Interface edits in a nanobody directed at a bacterial DsrE family protein

A leucine on a strand of the target, a bacterial DsrE family protein, offers a hydrophobic resting place for the CDR3 loop of a nanobody (VHH). The site around it includes acidic side chains and a stretch of alanine and glycine with accessible backbone. All structures and binding effects described here are predicted by computation, and none has been measured in a laboratory.

Target sequence: MKLGIIIYSDDPETVWNTFRFALKATEEGELVTVFLTGRGVEADTDVLDTGRFEVNELKRRFLAAGGVLLCCGTCSMTLRGKTPVSASKGGLKDMLDIIRDSDRVLTF

Starting nanobody: EVQLVESGGGVVQPGGSLRLSCAASGFTFSDYTMYWYRQAAGIERELIASITDEGLIYYVDSVKGRFTISRDNSENTMYLQMNSLRAEDTGLYYCAATNQYRYRKNSGGIERYWGQGTLVTVSS

Predicted starting complex, target first:
Amino acid sequence: MKLGIIIYSDDPETVWNTFRFALKATEEGELVTVFLTGRGVEADTDVLDTGRFEVNELKRRFLAAGGVLLCCGTCSMTLRGKTPVSASKGGLKDMLDIIRDSDRVLTF
Amino acid sequence: EVQLVESGGGVVQPGGSLRLSCAASGFTFSDYTMYWYRQAAGIERELIASITDEGLIYYVDSVKGRFTISRDNSENTMYLQMNSLRAEDTGLYYCAATNQYRYRKNSGGIERYWGQGTLVTVSS
């Protein structure tokens, strides 16, 4: 199954659990693409990596397991002045392509 | 035609070693993340190890320190060295491949290929 996950939230626990789920799905053989948009672009910065919610470690494991991570360039660079650390830069066209290609889409 | 062919499975005693191979053809091997999955009887298939085109490696915790994944892009082959084998390692081992995002022709062009599997039996 192709699974699209859109992260709009910057809440550390929400983002942490979303990457836990994404990693689990990848480990079971699903093809998972995560797109960070809006405030969710903060997941690809050091801001959300608290000692309690180790978002960066889960993100690293997700990528190593073959997960795909994209980040809205407008939301990160233009609006927030931040450069994505691990994510590939994308835009609305990429988000639409993910939705069209995925068998299921979840938002967080 | 895309093919992934696993080999190297067999019967081995606990504590023994096996080396699995996955020979690939029909795609640009260096553009793909390569995977080993395992399926034991009555259990869903699980990811054991993967290696990206750039050499980033993942292991499930239960095999860390015992299994080593590697790839040889010049031979279009991925390997799994399995040491210190246990009865719970018994299962059908599948090779899989997925194209990395940056090598896709378009943003929605995900490709996934599976081998037929090779059986590993660890018995005393």

Numbering runs sequentially along each chain and follows no antibody scheme. Target residues are marked as such, and all others belong to the nanobody. Each design is made from, and compared with, the baseline: the best design so far, initially the starting nanobody.

1. Thr33→Gly, Ser107→Arg and Arg112→Asn are combined. Thr33 in CDR1 grazes target Gly66. In CDR3, Ser107 hydrogen-bonds to target Asp94, while Arg112 bonds to the backbone of target Gly29 and lies against target Leu31. Computed binding goes down sharply, and no reliable pose emerges. Asparagine is probably too short to replace arginine's reach and packing, though the other edits may contribute.

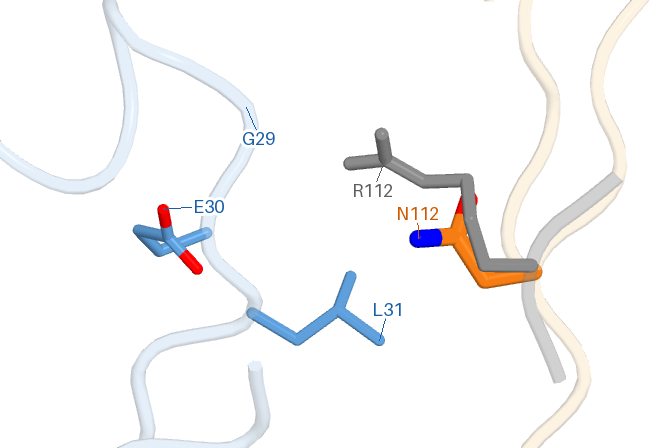
Arg112→Asn is overlaid on the baseline pose, with the old side chain gray, the new one orange, and target Gly29, Glu30 and Leu31 blue. Only one of the repeated predictions is pictured each time, with dashes for its possible hydrogen bonds; the text counts only contacts that most of the models share.

2. Thr33→Ala trims the side chain near target Gly66, and Leu56→Gln replaces a CDR2 residue resting on target Ala64. Predicted binding is essentially unchanged, and the baseline stays. Neither new residue holds a steady contact, suggesting that the original contacts contribute little.

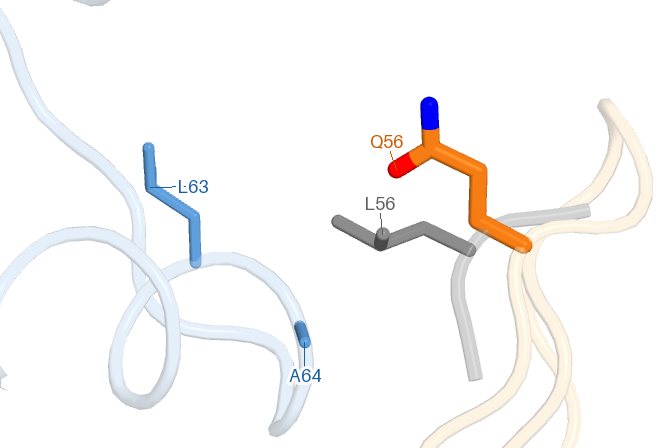
Leu56→Gln is shown beside target Leu63 and Ala64.

3. Thr98→Ala and Ser107→Arg alter CDR3, where Thr98 lies against target Leu31 and Ser107 hydrogen-bonds to target Asp94. The predicted effect is negative, and the nanobody cannot be placed with confidence. Alanine may cover the leucine less well, and arginine may not fit where serine does, despite a charge that complements aspartate.

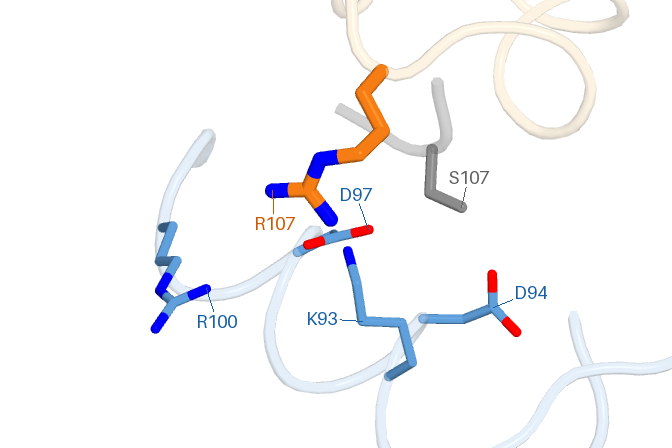
Ser107→Arg is overlaid on the baseline pose near target Lys93, Asp94 and Asp97.

4. Ser50→Phe accompanies Gly108→Arg. Ser50 in CDR2 hydrogen-bonds to the backbone of target Ala64, and Gly108 in CDR3 brushes target Asp97 and Asp101. Predicted binding is much weaker, with no dependable pose. Both edits add considerable bulk close to the target, and phenylalanine lacks serine's hydroxyl, so crowding and a lost bond are plausible causes.

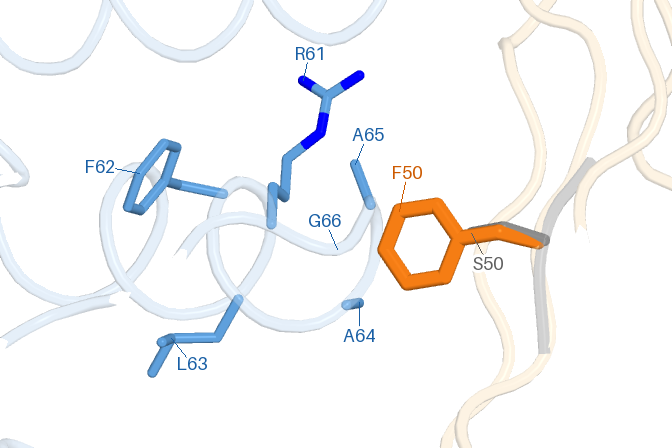
Ser50→Phe is overlaid on the baseline pose beside target Ala64, Ala65 and Gly66.

5. Tyr58→Trp and Ile110→Phe introduce larger side chains. Tyr58 in CDR2 hydrogen-bonds to target Glu27 and nestles among target Glu27, Arg61, Ala64 and Ala65, while Ile110 in CDR3 touches target Leu31. The pair is predicted to impair binding severely. No trustworthy pose is found, perhaps because one or both new rings are too large for their places.

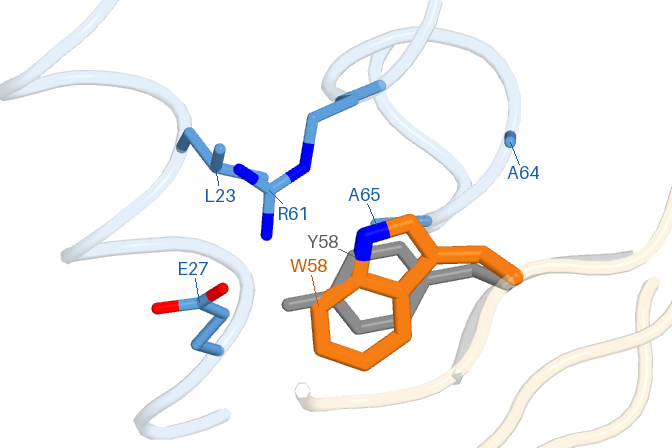
Tyr58→Trp is overlaid on the baseline pose among target Leu23, Glu27, Arg61, Ala64 and Ala65.

6. Ser50→Tyr is paired with Tyr101→Asn. The serine bonds to the backbone of target Ala64, and Tyr101 in CDR3 rests on target Val68 and Leu70. Computed binding falls steeply, leaving the pose uncertain. As in design 4, a ring at position 50 may crowd the target backbone, although its effect is not isolated.

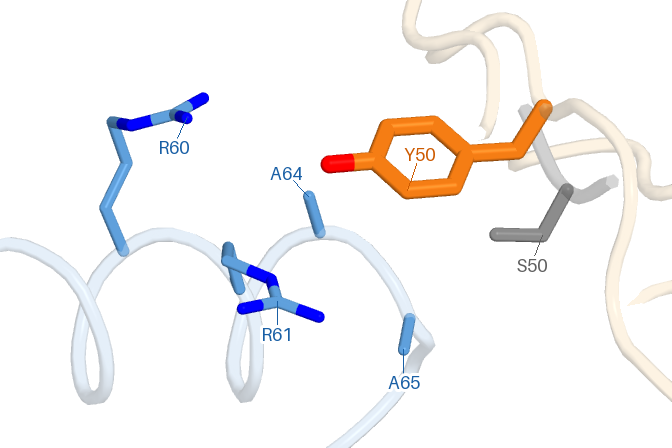
Ser50→Tyr is shown with target Arg60, Arg61, Ala64 and Ala65.

7. Gln100→Arg, Gly109→Ser and Ile110→Leu all lie in CDR3. Of the old residues, only Ile110 has a steady contact, with target Leu31. Computed binding goes up, and this design becomes the baseline. Ser109 hydrogen-bonds to target Asp101, and Leu110 keeps the leucine contact while its backbone bonds to target Lys2 and Asp101. Arg100 has no steady partner. The added bonds may seat the loop better, but no single edit can be credited.

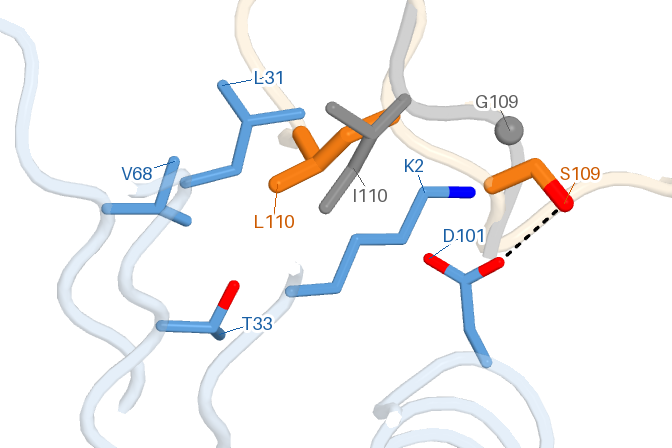
Ile110→Leu and Gly109→Ser are shown with target Lys2, Leu31 and Asp101.

8. Ser50→Phe, Tyr58→Leu and Thr98→Tyr come together. Ser50 bonds to the backbone of target Ala64, Tyr58 engages target Glu27, Ala64 and Ala65, and Thr98 touches target Leu31. The predicted effect is strongly negative, and no clear pose results. Leucine cannot keep tyrosine's hydrogen bond to the glutamate, and the rings at positions 50 and 98 may obstruct close approach.

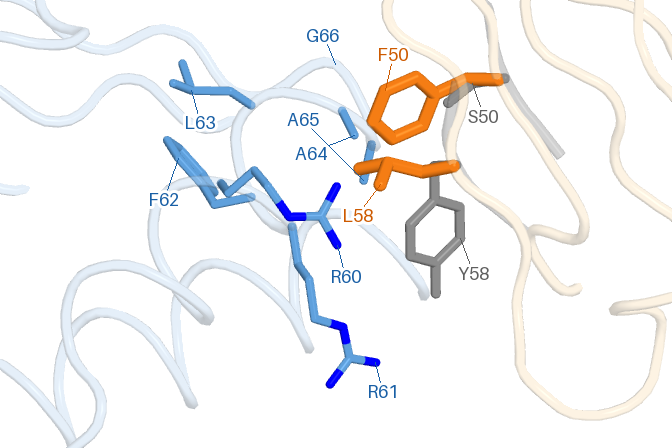
Tyr58→Leu and Ser50→Phe are overlaid on the baseline pose along target Arg60 through Gly66.

9. The edits are Tyr58→Met, Tyr101→Gly and Ser109→Gly. Tyr58 hydrogen-bonds to target Glu27 and Ser109 to target Asp101, while Tyr101 covers target Val68 and Leu70 and, in this baseline, bonds to target Asp94. Predicted binding is far weaker, without a reliable pose. Each edit removes a bonding hydroxyl, and the glycines may also loosen CDR3.

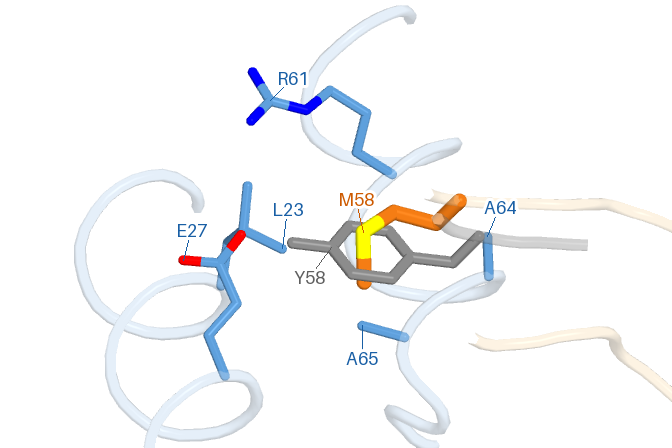
Tyr58→Met is shown among target Leu23, Glu27, Arg61, Ala64 and Ala65.

10. Leu56→Ile and Tyr58→Phe change CDR2. Leu56 leans on target Leu63 and Ala64, and Tyr58 bonds to target Glu27 with its ring against target Ala64 and Ala65. The design is predicted to impair binding, and its pose is uncertain. Position 56 tolerates glutamine in design 2, so the missing tyrosine hydroxyl is the likelier cause, though isoleucine's branching could matter.

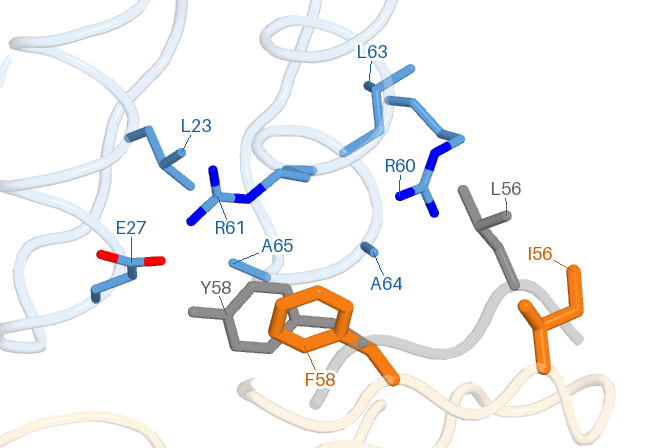
Tyr58→Phe and Leu56→Ile are shown with target Glu27, Leu63, Ala64 and Ala65.

11. Asn99→Asp and Tyr101→Glu add negative charge to CDR3. Asn99 has no steady contact, whereas Tyr101 touches target Val68 and Leu70 and bonds to target Asp94. The predicted effect is positive, and both edits enter the baseline. Glu101 hydrogen-bonds to target Ser88, while Asp99 has no steady partner. Elsewhere, Tyr35 and Arg100 gain bonds to the backbone of target Gly66 and Leu63, respectively, Tyr58 reaches target Leu23, and Leu56 leaves target Leu63. The benefit may come from this wider resettling as much as from the glutamate's own bond.

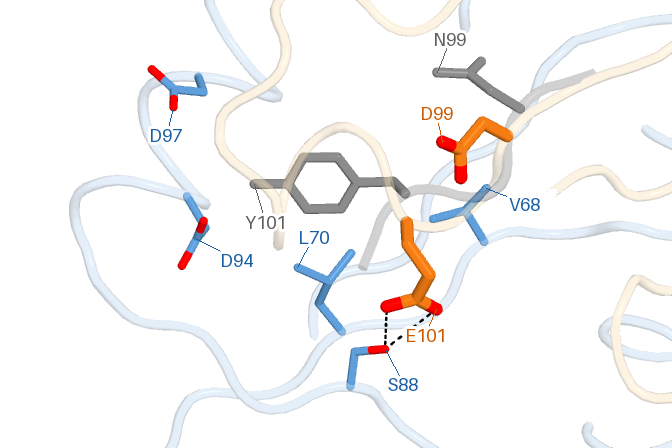
Tyr101→Glu and Asn99→Asp are shown with target Val68, Leu70, Ser88 and Asp94.

12. Glu101→Asn accompanies Leu110→Met. Glu101 bonds to target Ser88, and Leu110 rests on target Leu31 with its backbone bonded to target Lys2 and Asp101. Computed binding goes down. Asn101 has no steady contact, and Met110 only lies against target Asp101. The bonds from Tyr35 to target Gly66 and from Arg100 to target Leu63 also disappear. Arg102 now meets target Leu31 and Val32, suggesting a shifted loop whose new contacts do not repay the losses.

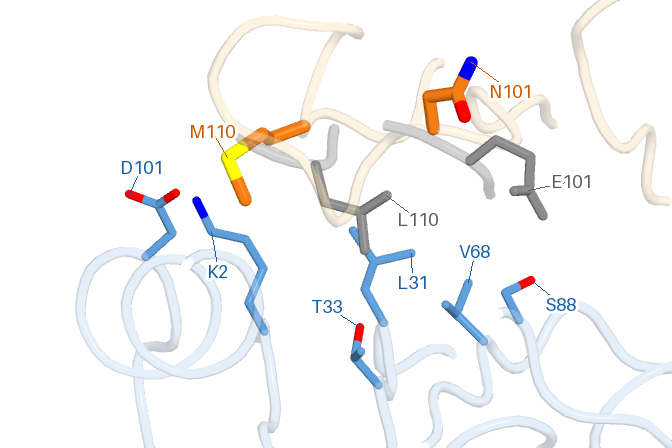
Leu110→Met and Glu101→Asn are shown with target Lys2, Leu31, Ser88 and Asp101.

13. Tyr35→Phe, Tyr58→Glu and Ser109→Gly are combined. Tyr35 in CDR1 touches target Gly66 and bonds to its backbone, Tyr58 bonds to target Glu27 amid nonpolar contacts, and Ser109 bonds to target Asp101. Predicted binding weakens greatly, and no pose is dependable. Besides the loss of hydroxyls, repulsion between Glu58 and target Glu27 is a plausible cause.

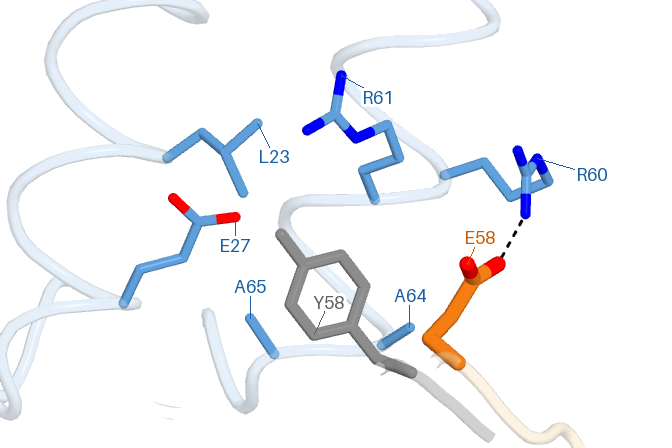
Tyr58→Glu is shown near target Leu23, Glu27, Arg61, Ala64 and Ala65.

14. Tyr35→Asn and Arg112→Asn replace residues that bond to the backbone of target Gly66 and Gly29, respectively, with Arg112 also lying on target Leu31. The predicted effect is large and negative, and the nanobody's placement is unresolved. Asparagine can form hydrogen bonds but probably cannot span these distances. Design 1 shares the edit at position 112, though neither design isolates it.

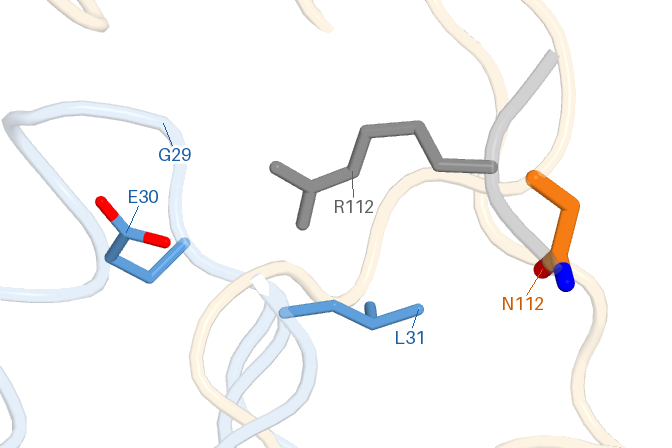
Arg112→Asn is overlaid on the baseline pose beside target Gly29, Glu30 and Leu31.

15. Thr33→Ile joins Arg100→Tyr. Thr33 skims target Gly66, while Arg100 bonds to the backbone of target Leu63 and Gly67 and lies across target Gly66 and Val68. Computed binding drops sharply. Ile33 settles against target Gly66, and Tyr100 touches target Val68 and bonds to target Ser88, but arginine's backbone bonds are gone. Tyr58 also loses target Leu23, and Tyr103 loses target Thr33 and Asp97. Arginine's flexible, donor-rich side chain may suit this backbone better than a rigid ring.

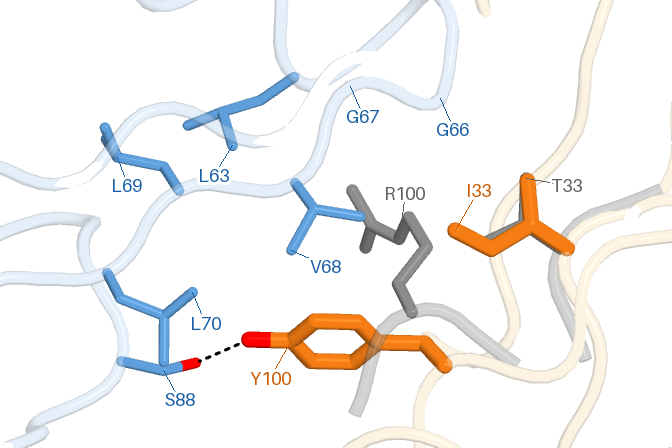
Arg100→Tyr and Thr33→Ile are shown with target Leu63, Gly66, Gly67, Val68 and Ser88.

16. Tyr35→Leu, Ser50→Trp and Arg100→Val all face one stretch of backbone. Tyr35 bonds to target Gly66, Ser50 to target Ala64, and Arg100 to target Leu63 and Gly67. The combination is predicted to impair binding greatly and yields no reliable pose. Leucine and valine side chains cannot hydrogen-bond, and tryptophan probably overfills serine's space.

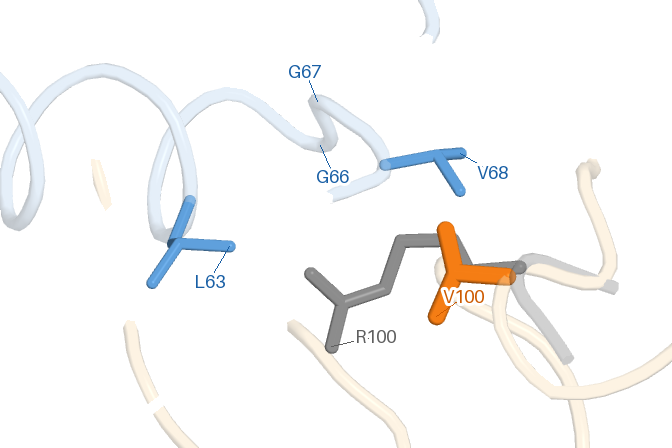
Arg100→Val is overlaid on the baseline pose near target Leu63, Gly66, Gly67 and Val68.

17. Thr98→Val and Gly108→Ala alter CDR3, where Thr98 touches target Leu31 and Gly108 now has no steady contact. Predicted binding is much stronger, and both edits are kept. Val98 stays on target Leu31, Ala108 grazes target Asp97 and Asp101, and Ser50 gains a bond to the backbone of target Ala65. Framework Glu44 no longer sits near the like charge of target Glu28, while the bonds from Tyr37 to target Thr26 and from Ser109 to target Asp101 are lost. Valine may suit the leucine better than the similarly sized but polar threonine, and alanine may stiffen the loop. The contacts alone do not explain so large a gain.

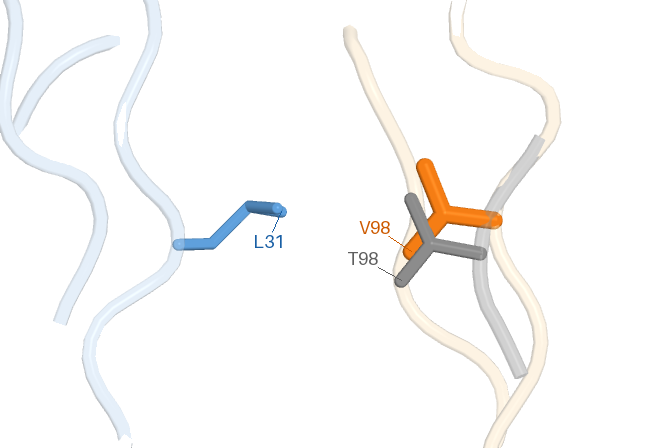
Thr98→Val is shown against target Leu31.

Design 17 is the best overall, with far stronger predicted binding than the starting nanobody and a confidently modelled interface. It carries Thr98→Val, Asn99→Asp, Gln100→Arg, Tyr101→Glu, Gly108→Ala, Gly109→Ser and Ile110→Leu, all in CDR3.

Final nanobody: EVQLVESGGGVVQPGGSLRLSCAASGFTFSDYTMYWYRQAAGIERELIASITDEGLIYYVDSVKGRFTISRDNSENTMYLQMNSLRAEDTGLYYCAAVDRERYRKNSASLERYWGQGTLVTVSS

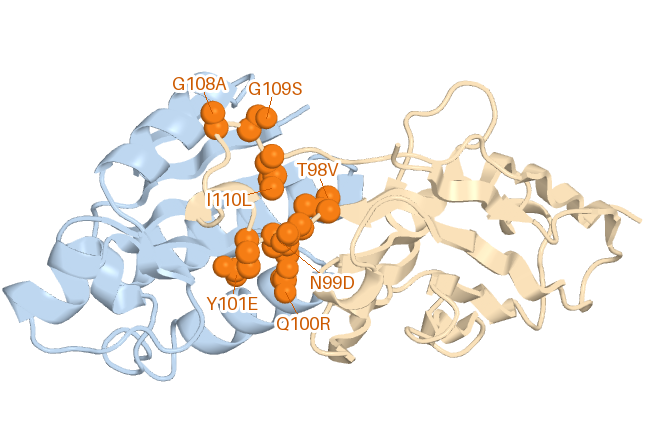
The whole final complex is shown with the target pale blue, the nanobody pale orange and the side chains that differ from the start as orange spheres.

The predictions favor a binder that covers target Leu31 with aliphatic groups and hydrogen-bonds to the target's exposed backbone. Val98, Leu110 and Arg112 supply the cover. Long side chains reach the backbone: Tyr35 at target Gly66, Arg100 at target Leu63 and Gly67, and Arg112 at target Gly29. The small Ser50 does the same at close range with target Ala64 and Ala65.

At the target's polar side chains, the predictions favor tyrosine at position 58, whose hydroxyl meets target Glu27 while framework Leu47 holds that residue's backbone. Glu101 pairs with target Ser88, and Tyr103 and the Leu110 backbone engage target Asp101. Position 108 appears to suit a small residue, whereas positions 33 and 56 tolerate some change.

The predictions disfavor designs with rings at positions 50, 98, 100 or 110, arginine at 107 or 108, shorter side chains at 35 or 112, or any tested replacement of Tyr58. Because every design carries several edits, each of these preferences is an inference from combinations.